# Substitutions in a nanobody designed against bacterial polynucleotide kinase

The target is a bacterial polynucleotide kinase, possibly a single domain of it: MEKTFAIDFDGVIHAYSRGWQASGDIYDKPIPGAREAMANLVSQGFQVAILTARLNPKFDDAPEQKKKIITWLAENEFAEGVHYHEVTNNKPSAIAYIDDRAVRFTNWDQTNEVLHDLVNKGGY

The starting nanobody, numbered sequentially like the target, is: QVQLQESGGGLVQAGGSLRLSCAASEHTSSIKSSGWFRQAPGKEREFVAAIDWETGIAYYADSVKGRFTISRDNAKRTQYLQMSSLKPEDTAVYYCAAGGRNVLTILEERYDYWGQGTQVTVSS

The two are predicted to dock like this:
Amino acid sequence: MEKTFAIDFDGVIHAYSRGWQASGDIYDKPIPGAREAMANLVSQGFQVAILTARLNPKFDDAPEQKKKIITWLAENEFAEGVHYHEVTNNKPSAIAYIDDRAVRFTNWDQTNEVLHDLVNKGGY
Amino acid sequence: QVQLQESGGGLVQAGGSLRLSCAASEHTSSIKSSGWFRQAPGKEREFVAAIDWETGIAYYADSVKGRFTISRDNAKRTQYLQMSSLKPEDTAVYYCAAGGRNVLTILEERYDYWGQGTQVTVSS
């Protein structure tokens, strides 16, 4: 069984400072440290999957989004087999999921407090 | 059905230069990425360089960075590997490869078409 880390794209690899753009363009720089950290995982024998909602097939532009991501990765000196192994919307079996929107689960009492804050104080 | 043909290999003294060429034997617009791999006697085949045909961005193995340059000529459907400051350790059979995806990759399985190989021998 391959040992996999699943890493979100926007807000984790791609800085995404201005959020979603109507064009769907990938407009920002890599987050500092992402390329090196991903390379270190691969060099240690882990699989790295870039897991992104941009590729959800219910969106008409999903194939164009995959091309945009791959082009952006290449332009920023990420290479398949060096920093990542796939770009996908399918949640892989993974050791961990690195995602800026994740809620770290410990129990439902703590989780409900975090959710309450997100709903009422986080501007959602 | 694309067949790739390498040329330009041979004997060269350490410190010298060679330029390898790789041409498709049949015309196809399906080639989107190219790579060079090499195999020294008694060793596994290893990645040397890759180029994405749409962006022109290249990636190099650490052992050849600064000494080798990969390029392509889209009109001629030919890719090149310019090798400079050659060392005896560069002695190997060099294989060109091509794939149908716009991706910068070191993974051999991403390349659908392979040449027969050309010998490069670097004497001390």

All structures and binding outcomes here are computed, and none is measured.

## Step 1: L104R and I106V

In the binder's CDR3, L104 rests on target A79, I106 rests on G81 and V82, and both form backbone hydrogen bonds with target E80. Once L104R and I106V are introduced, the nanobody is predicted to become a much weaker binder. No reliable pose emerges. Arginine may suit the nonpolar A79 poorly, but the substitutions cannot be separated here.

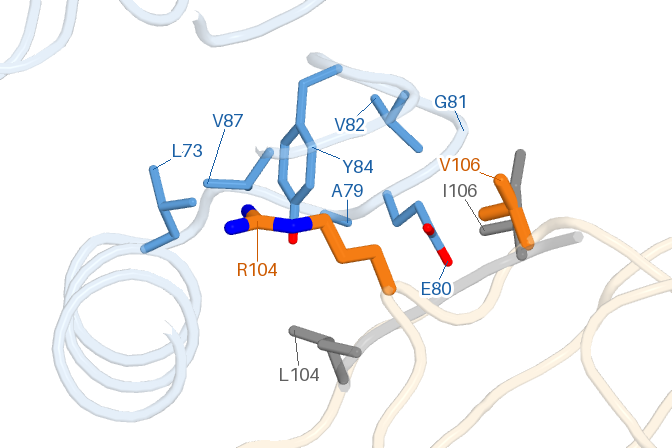
L104R and I106V overlaid on the parent pose near target A79, E80 and V82, with old side chains gray, new ones orange and target residues blue. Each close-up shows one of several predicted models, with close polar atoms joined by dashes; the description keeps to bonds found in a majority of the models.

## Step 2: I57L and R110N

I57, in CDR2, lies against helical target residues A74 and E75, while R110, in CDR3, forms a salt bridge with E80. According to the structural model, I57L with R110N sharply decreases binding. The binder cannot be placed with confidence, plausibly because short, neutral asparagine cannot preserve the salt bridge.

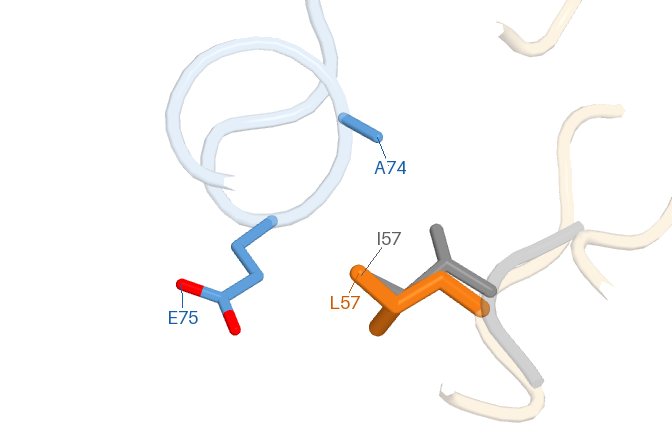
I57L beside target A74 and E75.

## Step 3: I57M

This step changes only I57, the binder's contact with target A74 and E75. Given I57M, the model would expect essentially unaltered binding. Methionine keeps these contacts and also reaches target E77, with its flexibility perhaps offsetting the gain. The parent sequence stands.

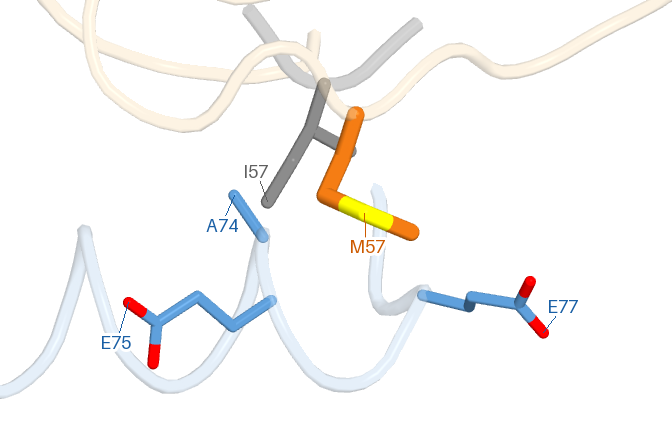
I57M with target A74, E75 and E77.

## Step 4: V103I and T105S

In CDR3, V103 packs against target I70 and E80, and T105 hydrogen-bonds to E80, including its backbone. Once V103I and T105S are introduced, predicted binding becomes far weaker. The pose is uncertain. Although both substitutions are conservative, adding a carbon at one position and removing one at the other may spoil a close fit around E80.

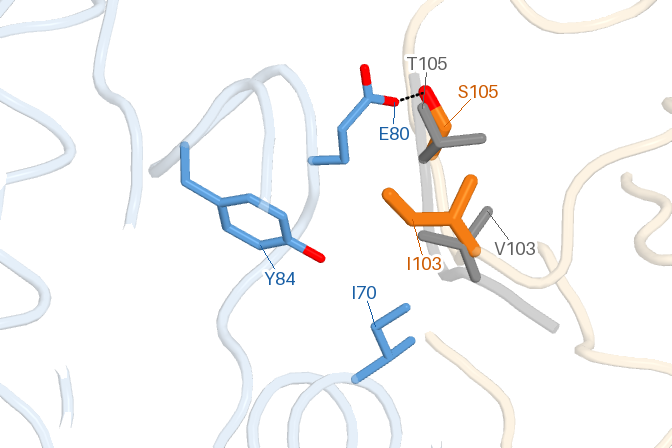
V103I and T105S near target I70, E80 and Y84.

## Step 5: Y59R and R110K

Y59, in CDR2, covers target A79 and V82, and R110 pairs with target E80. According to the structural model, Y59R with R110K greatly decreases binding. No dependable complex results. Arginine may cover a nonpolar patch less well than an aromatic ring, and lysine, though positive, lacks arginine's hydrogen-bonding geometry.

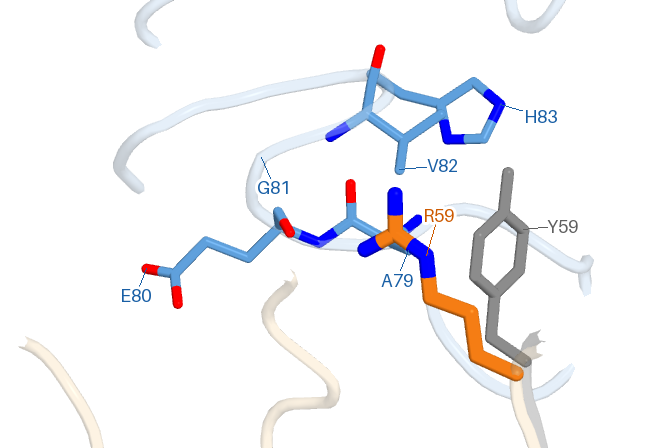
Y59R overlaid on the parent pose near target A79 and V82.

## Step 6: R101Y and N102A

In CDR3, R101 has no persistent target contact and N102 only grazes target I70. Given R101Y and N102A, the model would expect improved binding, and this variant becomes the parent sequence. Y101 packs against I70, which A102 still only brushes. Binder I57 loses its contact with E75, and T105 its hydrogen bond to the E80 backbone. Covering hydrophobic I70 with a ring plausibly outweighs these losses, although alanine may also contribute.

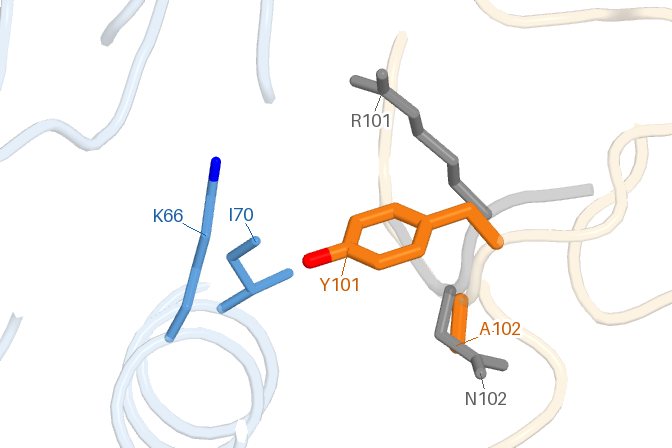
R101Y and N102A near target K66 and I70.

## Step 7: L104N and I106V

Binder L104 now touches target A74 as well as A79, I106 lies on G81 and V82, and both bond to the E80 backbone. Once L104N and I106V are introduced, the nanobody is expected to bind far more weakly. There is no convincing pose. Polar asparagine may be a poor partner for the alanines, but I106V, shared with step 1, is also a suspect.

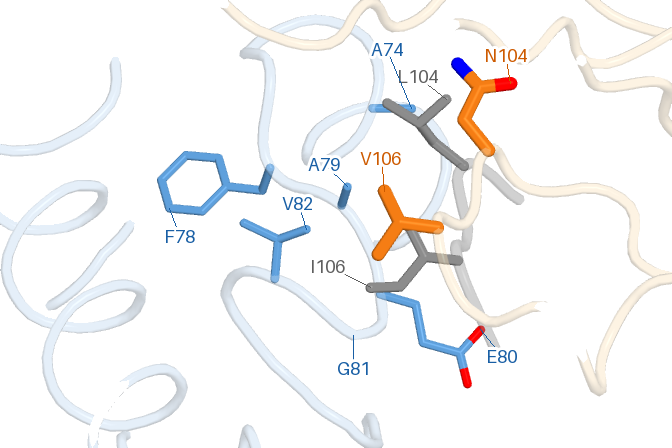
L104N and I106V near target A74, A79, E80 and V82.

## Step 8: I57L and G99L

Binder I57 now packs only on target A74, and G99, in CDR3, has no stable target contact. According to the structural model, I57L with G99L increases binding, and both enter the parent sequence. L57 reaches A74 and E75, while binder T55 loses its packing on E75 and L104 its packing on A79. L99 remains without steady contact. Better helix packing or a stiffer CDR3 could explain the gain. Leucine's acceptance here points toward R110N as the problem in step 2.

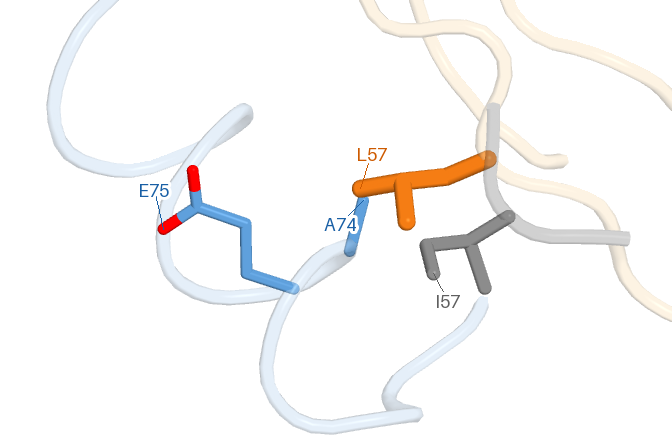
I57L against target A74 and E75.

## Step 9: L104P and T105R

Binder L104 touches target A74 and bonds to the E80 backbone, while T105 packs against and hydrogen-bonds to E80. Given L104P and T105R, the model would expect severely diminished binding. No pose is well supported. Proline lacks an amide hydrogen and constrains the backbone, which may disrupt the pairing, while arginine may crowd threonine's site.

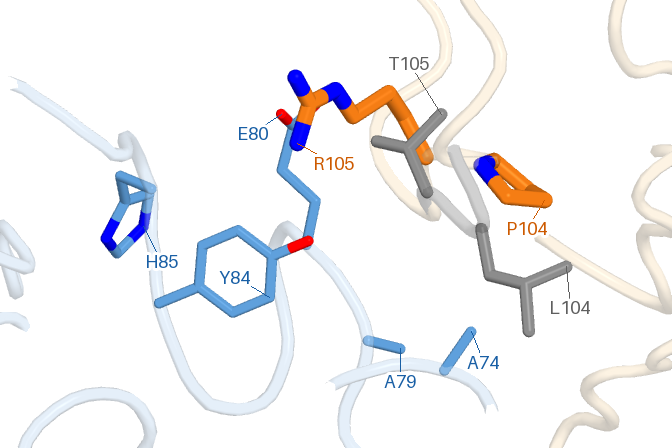
L104P and T105R overlaid on the parent pose near target A74, A79 and E80.

## Step 10: T55N and L104T

T55, in CDR2, skims target T71, and L104 contacts target A74 and the E80 backbone. Once T55N and L104T are introduced, the nanobody becomes a weaker binder in the prediction. N55 packs against T71 and hydrogen-bonds to it. T104 keeps the backbone bond but loses A74, suggesting that the new polar contact cannot repay the lost hydrophobic one.

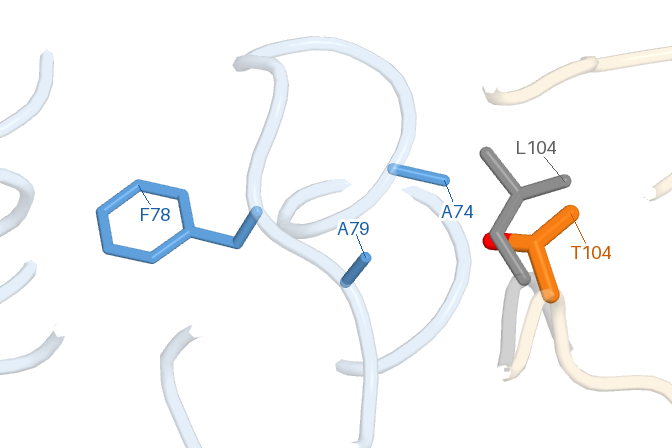
L104T near target A74, F78 and A79.

## Step 11: V103D

Binder V103 sits against target I70 and E80. According to the structural model, V103D alone drastically decreases binding. The complex is no longer confidently placed. Aspartate would put a negative charge beside both a hydrophobic side chain and another carboxylate, a likely double penalty.

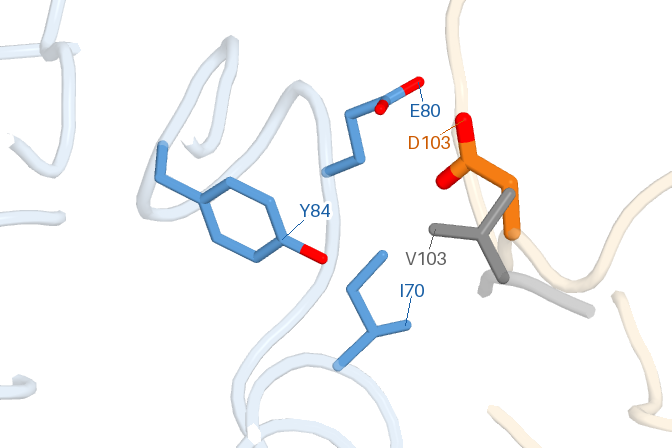
V103D overlaid on the parent pose near target I70, E80 and Y84.

## Step 12: L57A and V103R

Binder L57 covers target A74 and E75, and V103 contacts I70 and E80. Given L57A and V103R, the model would expect greatly diminished binding. The pose shifts, with R103 touching I70 and forming a salt bridge to E80, while A57 hardly reaches the helix. Charge complementarity apparently cannot compensate for lost packing, added bulk or both.

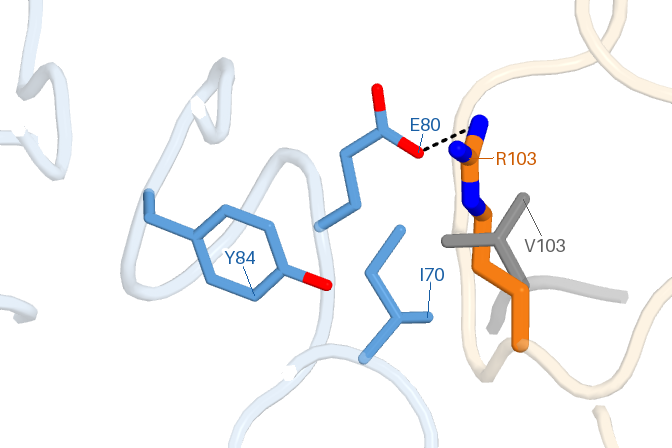
V103R near target I70, E80 and Y84.

## Step 13: I106V

Binder I106 rests on target G81 and V82 and bonds to the E80 backbone. Once I106V is introduced alone, the nanobody is predicted to become a tighter binder, and the parent sequence adopts it. Valine makes the same contacts, so they do not explain the gain. The losses in steps 1 and 7 now seem more likely to come from replacing L104, although the parent sequences differ.

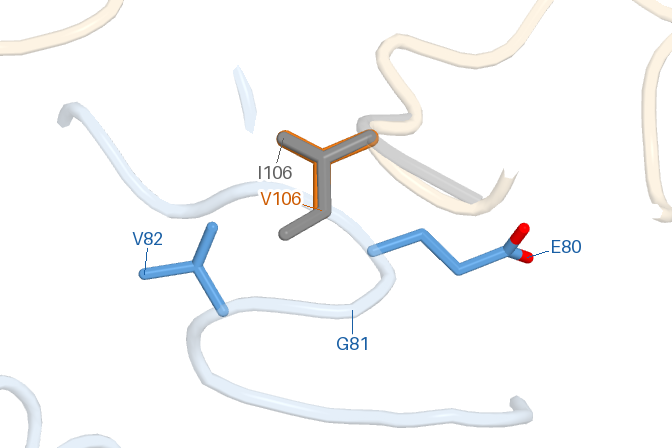
I106V with target E80, G81 and V82.

## Step 14: Y59G and V103T

Binder Y59 lies over target A79 and V82, and V103 against I70 and E80. According to the structural model, Y59G with V103T steeply decreases binding. No trustworthy pose remains. Glycine removes the ring and threonine puts a hydroxyl in place of a methyl, so either could weaken nonpolar packing.

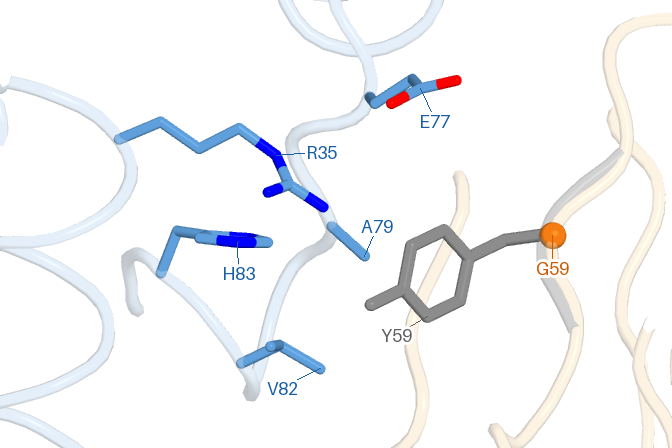
Y59G overlaid on the parent pose near target A79, V82 and H83.

## Step 15: Y59R and R110K

The pair from step 5 returns on the current parent sequence, where Y59 still covers target A79 and V82 and R110 still pairs with E80. Given Y59R and R110K, the model would expect strongly diminished binding. The pose is again unresolved, suggesting that the intervening gains cannot replace the ring, the arginine or both.

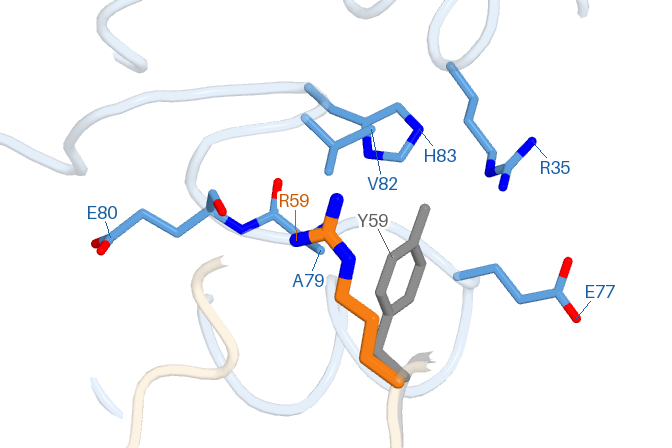
Y59R overlaid on the parent pose near target R35, A79 and V82.

## Step 16: A102T

Binder A102 makes only glancing contact with target I70. Once A102T is introduced, the nanobody is predicted to be neither appreciably tighter nor weaker as a binder. Threonine merely brushes target K67 and I70, consistent with a peripheral position, and is not carried forward.

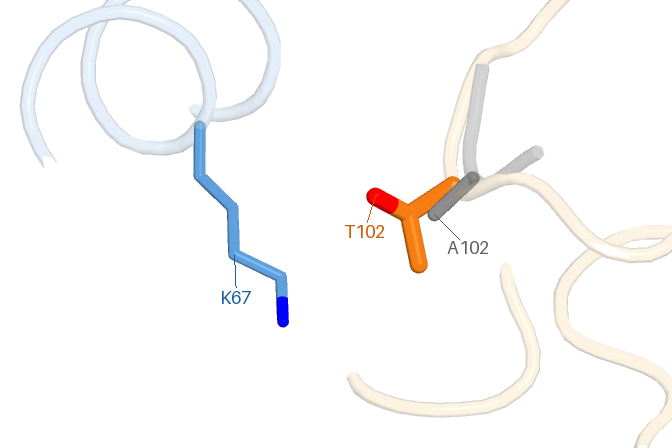
A102T beside target K67.

## The resulting design

The best design, from step 13, carries I57L, G99L, R101Y, N102A and I106V. It is predicted to bind far better than the starting nanobody, with moderate confidence in its interface.

Its sequence is: QVQLQESGGGLVQAGGSLRLSCAASEHTSSIKSSGWFRQAPGKEREFVAAIDWETGLAYYADSVKGRFTISRDNAKRTQYLQMSSLKPEDTAVYYCAALGYAVLTVLEERYDYWGQGTQVTVSS

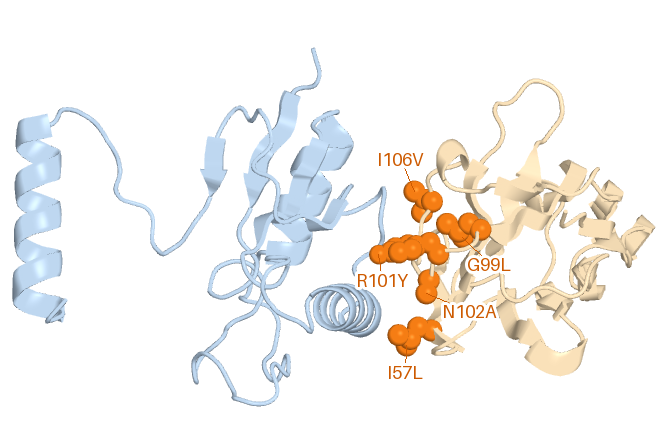
The final complex, with the target pale blue, the binder pale orange and substituted side chains as orange spheres.

## What the target wants from a binder

The predictions favor an interface centered on target E80, with backbone hydrogen bonds from binder positions 104 and 106, a hydrogen bond from T105 and a salt bridge from R110. Around it they favor hydrophobic or aromatic side chains: Y101 and compact V103 on target I70, L57 and L104 on A74, Y59 on A79 and V82, and V106 and L107 along G81. Binder E54 pairs with target K67, although its importance is untested, and position 102 accepts alanine or threonine.

The predictions disfavor acid at binder position 103 most directly. With less certainty, because these substitutions come in pairs, they also disfavor polar residues or proline at 104, alanine at 57, and replacement of Y59, V103, T105 or R110, even where a new hydrogen bond or salt bridge appears.